Researcher: The target is a MarR family transcriptional regulator from Denitratisoma: MLFANLKRIREFERKNLPFMTSLEDREILLTIGYAQEQGHPVCFKNLTLSMDNLKRFGLGSAATIRRRVMRLIARGALEKYPADHDGRIVYLVLSEKSQRLFARYSGVMTSLYWR

The starting minibinder is: QIRFNSFKFDPKVVNALPSSVRKLRAEGKDKPTQKDLEDVADELLKVAPDANREDFLAQVEGFAEAQ

Backbone model:
């Protein structure tokens, strides 16, 4: 059952989450999504502080990771969101499109493990 | 608006969602329509009032697709 479920999960990612095709982009999106889910979205200026885990996975330098983030924004996977009270603070968050796709993904995962 | 909510279902929904989707199949609906899924989502939202409807509907759609 485990490997059958993993194959179905990978098929869903391949078909519906094209911006997660690389390990680097996948890890960036998961890091940003996790921080947002925990109520502490990544600040853009703090991207380098969040990179210790990404560096340990061999995902590149701070400059390389920042370049990938900018591409994910351009592709509509991520958004910059200025803080309500201080426009100098900019959060990185999942776009509305990504939010819907990850919500659908969570439903797939729940179905696979609820069986 | 930044949504800080968990993507996991409310515990009350987690317990109800499988039976609600399976009832559609028992009623001869091998492939539920979008309307069927919206009706399931709206009924379950009554016990999860803090959920974003569009996100929750997407979760219901994903669940049904993988069944």
């Amino acid at each position: 059952m485990l490997f059958a479920n993993l194959k179905r999960i990978r098929e869903f990612e391949r078909k519906n989450l094209p911006f997660m095709t690389s390990l680097e982009d996948r890890e960036i999106l998961l890091t940003i999504g996790y921080a947002q889910e925990q109520g502490h979205p990544v600040c853009f200026k703090n991207l380098t502080l969040s990179m210790d885990n990404l560096k340990r996975f061999g995902l590149g330098s701070a400059a390389t990771i920042r370049r990938r983030v900018m591409r994910l924004i351009a592709r509509g996977a991520l958004e910059k969101y200025p803080a309500d009270h201080d426009g100098r603070i900019v959060y990185l968050v999942l776009s509305e499109k990504s939010q819907r796709l990850f919500a659908r993904y969570s439903g797939v995962m729940t179905s696979l493990y609820w069986r | 608006q930044i949504r800080f909510n968990s993507f996991k279902f409310d515990p009350k929904v987690v317990n109800a969602l499988p039976s609600s989707v399976r009832k559609l199949r028992a009623e001869g609906k091998d492939k539920p329509t979008q309307k069927d899924l919206e009706d399931v989502a709206d009924e379950l939202l009554k016990v999860a009032p803090d959920a974003n409807r569009e996100d929750f509907l997407a979760q219901v759609e994903g669940f049904a697709e993988a069944q």

Where do they meet?

Modeller: Mostly along a target helix running from E96 to S111, which the binder's helix 3 lies against. The binder's N-terminal loop reaches the target's Q36 and the strand residues Y81, Y91 and V93, while its helix 1 meets the target's W114. All structures here are computed, and so is every verdict on whether binding rises, falls or holds.

Researcher: Taking the starting design as the current lead, is the F4Y variant a stronger binder or a weaker one?

Modeller: Neither; it is predicted to bind equivalently. In the N-terminal loop, F4 rests against the target's G39. Tyrosine keeps the ring and that contact and also reaches the target's Q36, to no evident benefit. F4 stays.

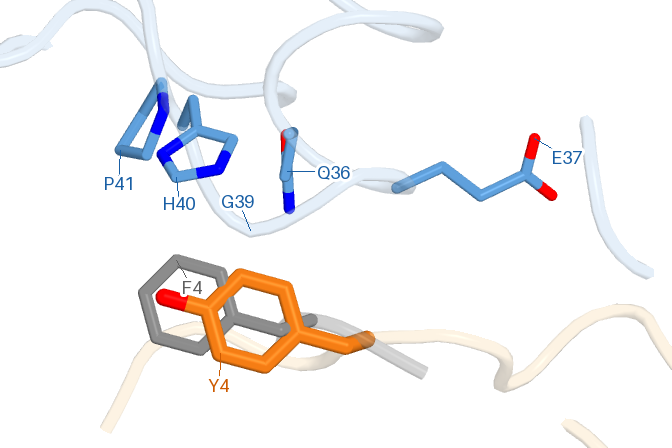
F4Y near the target's Q36 and G39, with the old side chain gray, the new one orange and target residues blue, as in all the close-ups. Throughout, dashed lines are the polar contacts of just the one model drawn; the text follows the consensus of the predictions, so the two can differ.

Researcher: I'm deciding whether to order R3S/A58V/Q59S. Does it bind better or worse than the current lead?

Modeller: Far worse, by prediction, and it has no reliable placement on the target. In the lead, loop residue R3 forms a salt bridge with the target's E96, and helix 3 residues A58 and Q59 sit against the target's A103, with Q59 hydrogen-bonding to its S106. Serine cannot make that salt bridge, and branched valine may crowd the helices, but the effects can't be separated.

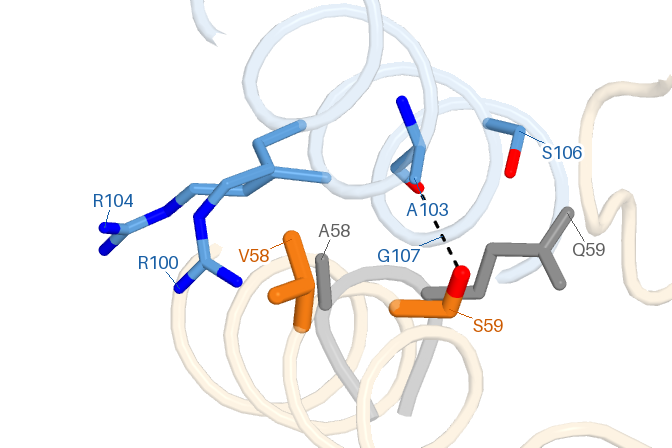
Q59S and A58V beside the target's A103, R104 and S106.

Researcher: Does F7L/D55E/Q59N improve recognition of the target?

Modeller: No, predicted recognition worsens. The binder's F7 lies against the target's Q99, F102 and A103, whereas leucine only grazes its E37. E55 loses the salt bridge D55 makes to the target's R100, and N59 bonds to the target's A103 backbone instead of S106. Contacts from the binder's F4, F9 and V14 also go, suggesting a widespread loosening.

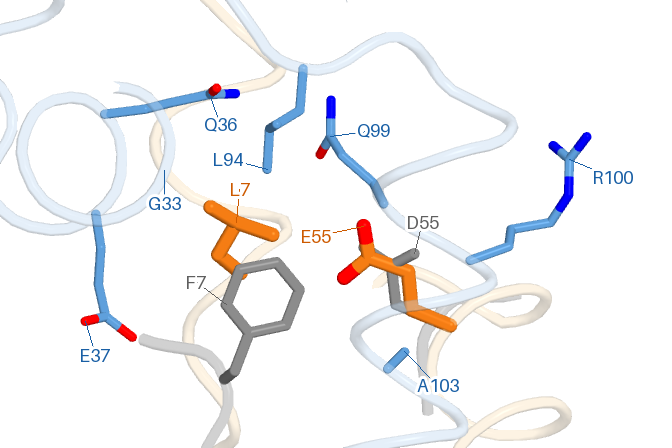
F7L and D55E with the target's E37, Q99, R100 and A103.

Researcher: What does V14A/D55E/Q59E do to affinity?

Modeller: It lowers the computed affinity. A14 in helix 1 still touches the target's W114, and E59 keeps the hydrogen bond to its S106. E55 again misses the salt bridge to the target's R100, so the same charge on a longer side chain may not be equivalent. The binder's F4 also leaves the target's G39, and no one replacement can be blamed.

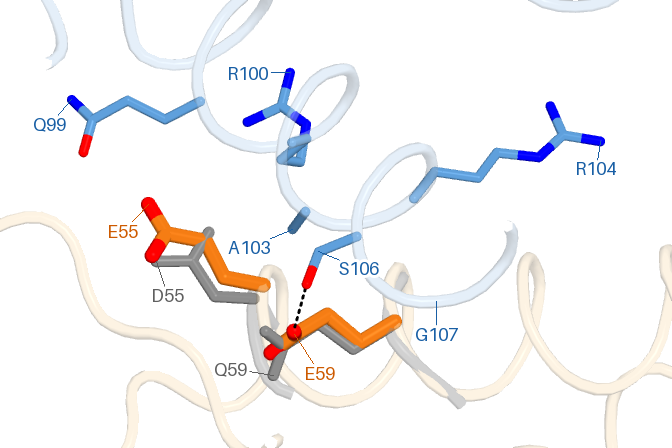
Q59E and D55E near the target's R100, A103 and S106.

Researcher: Which better describes F7S, stronger or weaker than the current lead?

Modeller: Weaker, in the prediction. Serine makes no lasting contact where phenylalanine covers the target's Q99, F102 and A103, and the binder's F9 comes off the target's T110. With only one replacement involved, the likely reading is that the large nonpolar ring helps seat this loop.

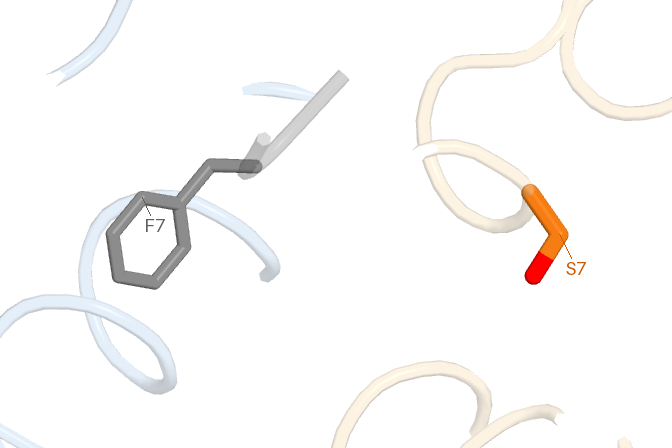
F7S, with the old binder laid onto the new pose and no target residue near enough to draw.

Researcher: If I order F7L/D55N/F63Q, should I expect better or worse binding?

Modeller: Expect much worse. No dependable pose emerges, so I can only describe what is removed: the ring at position 7, the charge that pairs with the target's R100, and F63 in helix 3, which lies across the target's G107, T110 and S111. Glycine leaves room on a helix surface for a flat ring, and polar glutamine is probably a poor substitute.

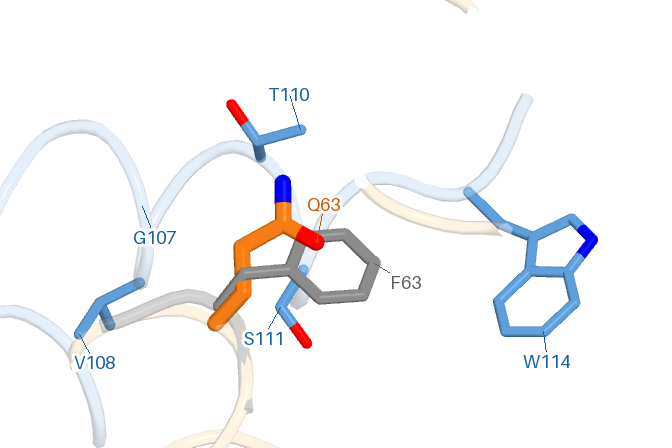
F63Q by the target's G107, T110 and S111.

Researcher: Does F7M/D55Y/F63D confer improved recognition?

Modeller: No, modelled recognition worsens, and the binder's position is uncertain. The same rings and salt bridge are given up. Aspartate at 63 would put a charge on the surface that phenylalanine covers, which may be costly, though the other replacements could contribute.

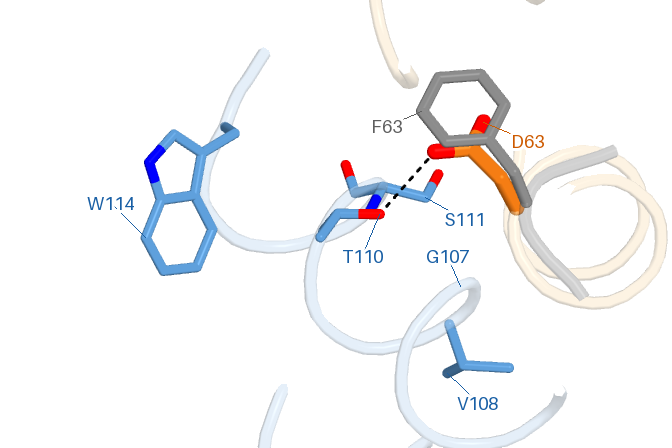
F63D with the target's G107, V108, T110 and S111.

Researcher: How does R3K/G62D/F63E affect affinity?

Modeller: Predicted affinity falls sharply, with no trustworthy pose. Lysine keeps the charge at position 3, but the F63 ring is gone. The binder's G62 skims the target's R104, G107 and V108, so there may be little room for aspartate. Adjacent acids where the helices meet are a plausible cause.

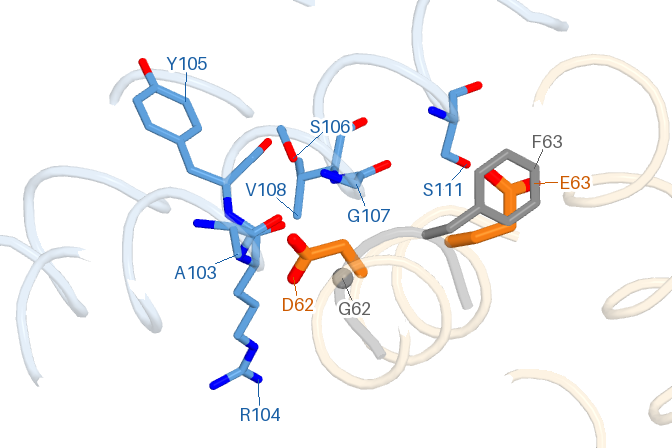
F63E and G62D near the target's R104, G107 and V108, with the variant laid onto the earlier design's pose.

Researcher: Is N15D/Q59M/F63Y a stronger binder or a weaker one?

Modeller: Neither; the two are modelled as about equal. Y63 preserves the packing on the target's G107, T110 and S111, which fits a preference for an aromatic ring. M59 gives up the hydrogen bond to the target's S106, D15 loses a faint touch on its W114, and the binder's E61 gains a salt bridge to its R104. Gains and losses may cancel, and the lead is unchanged.

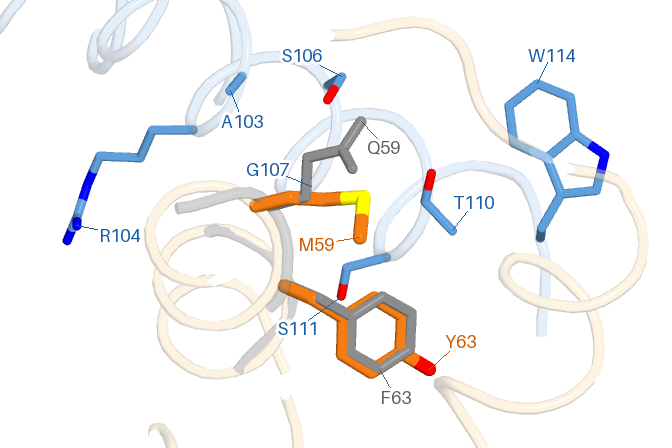
F63Y and Q59M along the target's helix from A103 to S111.

Researcher: I'm considering E54L. Does it bind better or worse?

Modeller: About the same, by prediction. In helix 3, E54 both presses against the target's R100 and forms a salt bridge with it. Leucine keeps only the packing, so that charge pair appears dispensable, perhaps because the binder's D55 also pairs with R100. E54 is retained.

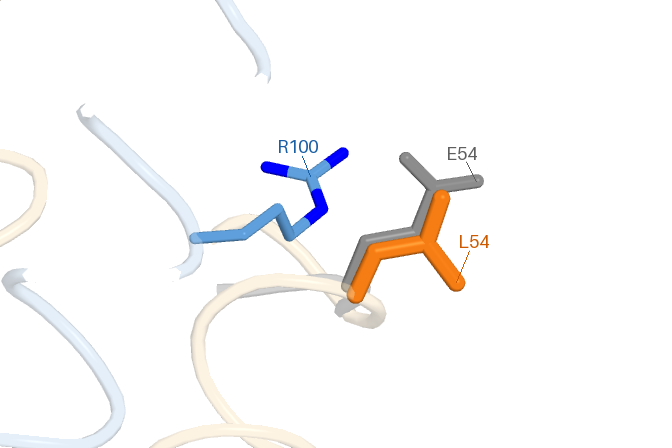
E54L next to the target's R100.

Researcher: Does N15S improve recognition?

Modeller: No; computed recognition is unaffected. The binder's N15 only brushes the target's W114, and serine makes no persistent contact, so there seems little to lose. It isn't carried forward.

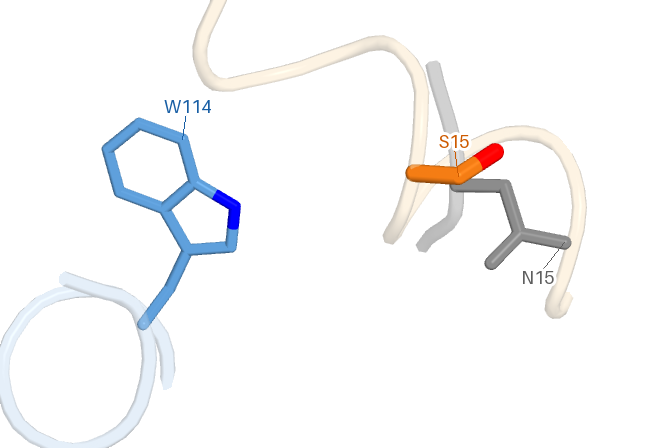
N15S and the target's W114.

Researcher: What does F9L do to the binder's affinity?

Modeller: It raises the predicted affinity, and this variant becomes the current lead. The contacts don't explain why. Loop residue F9 rests on the target's T110, while leucine has no stable partner. Elsewhere, the binder's I2 gains the target's Q36, and its Q59 loses the bond to the target's S106. A smaller side chain may let the loop settle differently, but that is conjecture.

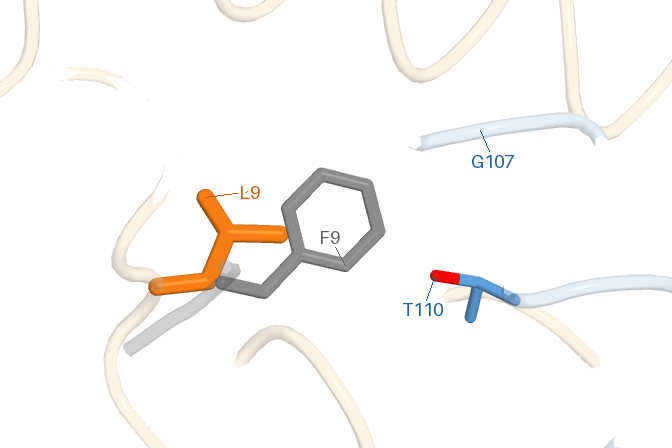
F9L near the target's G107 and T110.

Researcher: Against this lead, is E54Y/D55N/E65I stronger or weaker?

Modeller: Weaker, as modelled. These replacements strip acidic groups from helix 3, removing salt bridges from E54 to the target's R100 and from E65 to its R104. Y54 still lies against R100, and the binder's E61 picks up a bridge to it, but the binder's R3 loses the target's Q36, E96 and Q99. Since E54L is tolerated, the cost may lie in the cumulative loss of charge or the disturbed loop.

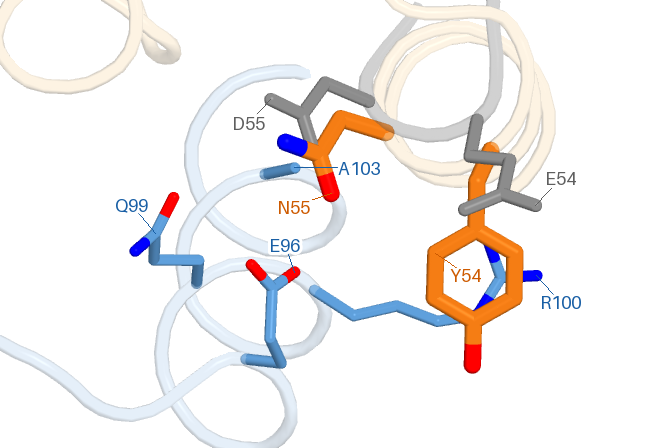
D55N and E54Y beside the target's Q99, R100 and A103.

Researcher: Would an order for P18V get me better or worse binding?

Modeller: Neither, as far as the prediction goes. Proline and valine, both compact and nonpolar, each sit against the target's W114 from helix 1. The binder's L17 gains the target's T110, while its Q59 slips off the target's A103. The lead keeps P18.

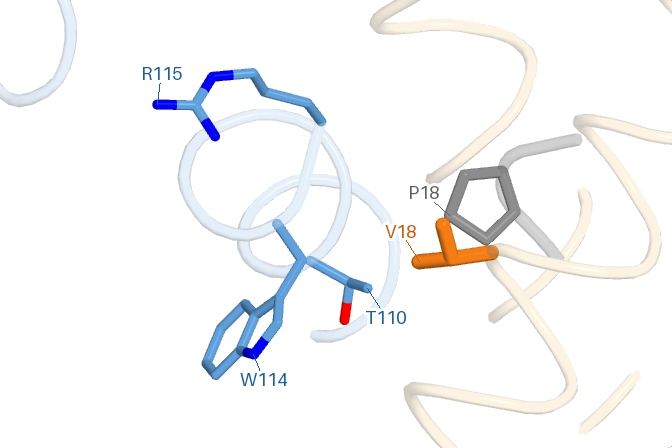
P18V with the target's T110, W114 and R115.

Researcher: Does I2V/R22F/Q59R give improved recognition?

Modeller: No, recognition is predicted to decline. Shorter V2 keeps the target's Y81 and V93 but no longer reaches its Q36. F22 in helix 1 adds packing on the target's W114, and R59 trades contact with its A103 for a hydrogen bond to its S106. Lost coverage at position 2 could matter, as could extra positive charge near the target's arginines; neither is isolated.

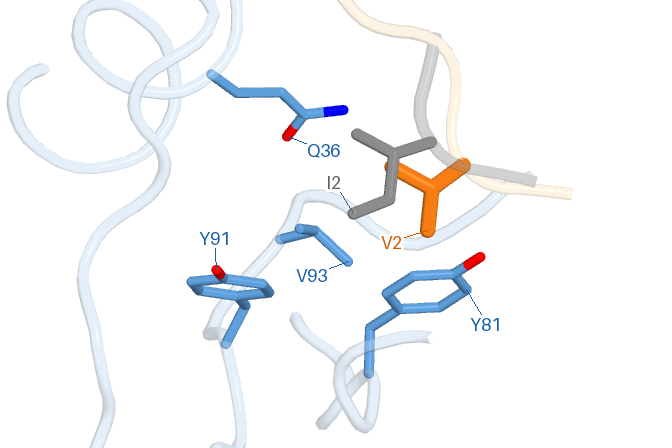
I2V among the target's Q36, Y81, Y91 and V93.

Researcher: What does F7I do to affinity?

Modeller: It lowers the modelled affinity. Isoleucine still meets the target's Q99 and F102 but loses its A103. Taken with F7S, this suggests that being nonpolar isn't enough, and that phenylalanine's reach or flat shape matters.

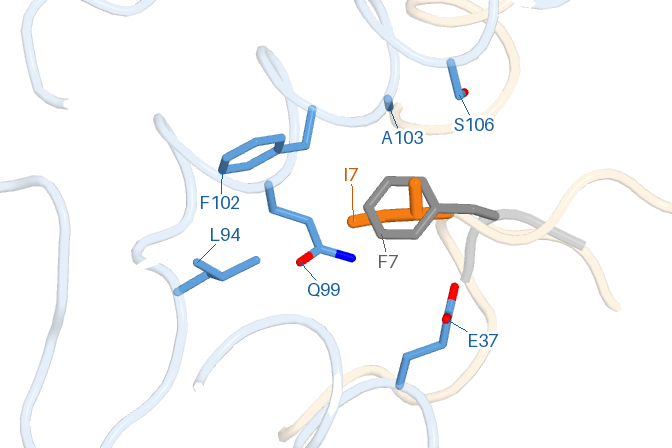
F7I beside the target's Q99, F102 and A103.

Researcher: Which describes E61N/F63L/A66D, stronger or weaker?

Modeller: Far weaker by prediction, with no credible pose. E61 has no consistent contact in the lead, but F63 covers the target's G107, T110 and S111, and A66, late in helix 3, sits against its V108. Losing the ring and forcing a charge against valine could each be damaging.

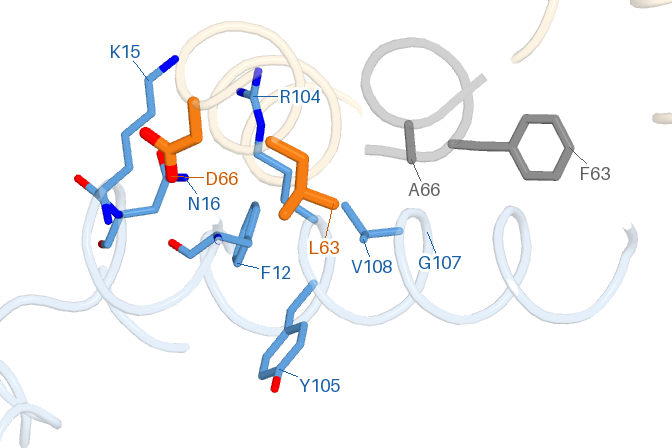
F63L and A66D near the target's R104, G107 and V108, with the variant laid onto the earlier design's pose.

Researcher: I'm weighing an order for R3K/N5Y/F7W. Better or worse than the current lead?

Modeller: Worse; predicted binding drops. In the N-terminal loop, K3 loses arginine's salt bridge to the target's E96 and the backbone bond to its Q36. Y5 now lies on the target's Q99, while W7 keeps its F102 and A103 and hydrogen-bonds to its E37. The added aromatic contacts may fail to repay the loss of arginine, or may themselves displace the loop.

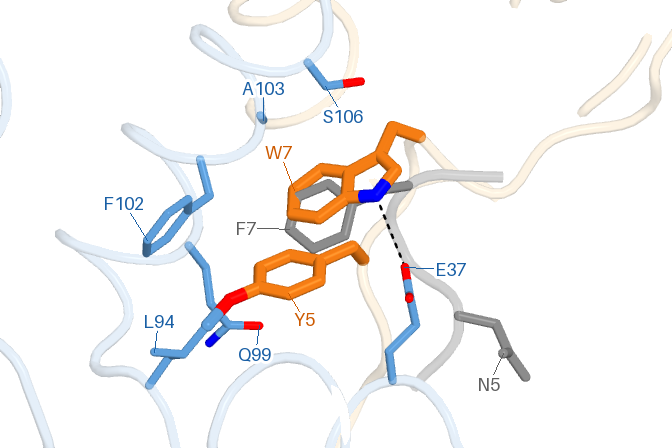
F7W and N5Y with the target's E37, Q99, F102 and A103.

Researcher: Does Q1H/K8L/P18V confer improved recognition?

Modeller: Yes, predicted recognition improves, and it becomes the current lead. H1 makes a backbone hydrogen bond to the target's Y81, which Q1 only grazes in the previous lead. K8 has no regular partner, but L8 settles on the target's A103 as the binder's F7 leaves that patch. The binder's L9 now meets the target's S106 and M109, and V18 stays on its W114. P18V alone is neutral, so the gain probably involves the rearranged loop, though neither loop replacement can take sole credit.

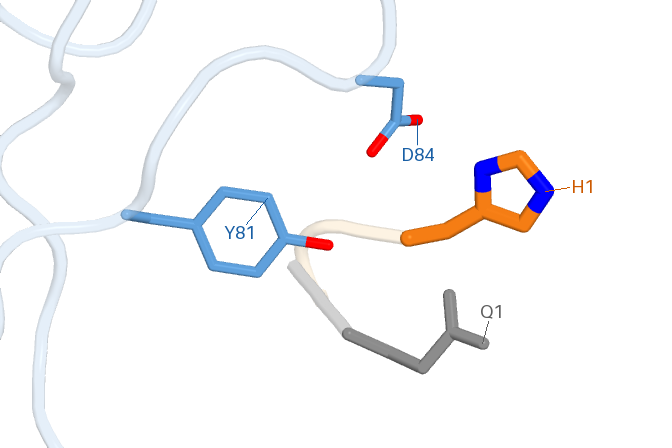
Q1H beside the target's Y81 and D84.

Researcher: Which design is best overall?

Modeller: That one, which carries Q1H/K8L/F9L/P18V and is predicted to bind far better than the start, with a confidently modelled interface. Its sequence is: HIRFNSFLLDPKVVNALVSSVRKLRAEGKDKPTQKDLEDVADELLKVAPDANREDFLAQVEGFAEAQ

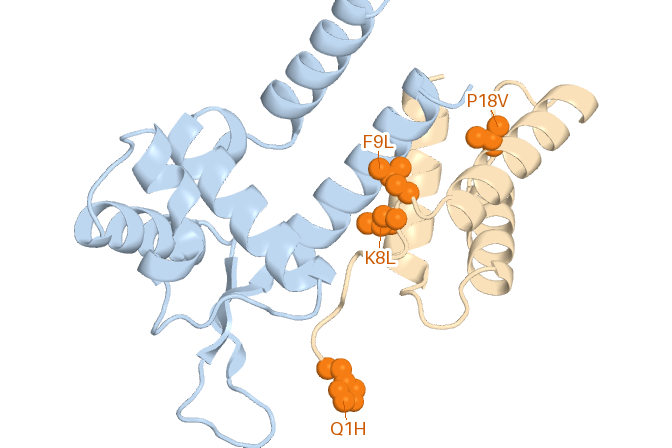
The final complex, with the target pale blue, the binder pale orange and side chains that differ from the start as orange spheres.

Researcher: So what does this target want from a binder?

Modeller: In the N-terminal loop, the predictions favor isoleucine at 2 against the target's Y81, Y91 and V93, arginine at 3 for its E96, and phenylalanine or tyrosine at 4 over its G39. They also favor nonpolar cover for the target's helix around A103, supplied first by F7 and finally by L8, with L9 further along. Serine or isoleucine at 7 is unfavorable while that position provides the cover.

In helix 3, they favor an aromatic ring at 63 over the target's G107, T110 and S111, small residues at 58, 62 and 66, and acids at 61 and 65 facing its R104. In helix 1, compact nonpolar residues at 14 and 18 suit the target's W114, while positions 15 and 54 show some latitude.

They argue against losing R3 or the ring at 63, stripping several acids from helix 3, or putting charges where the helices pack closely. Those warnings come from combined replacements, so they are less certain for any single position.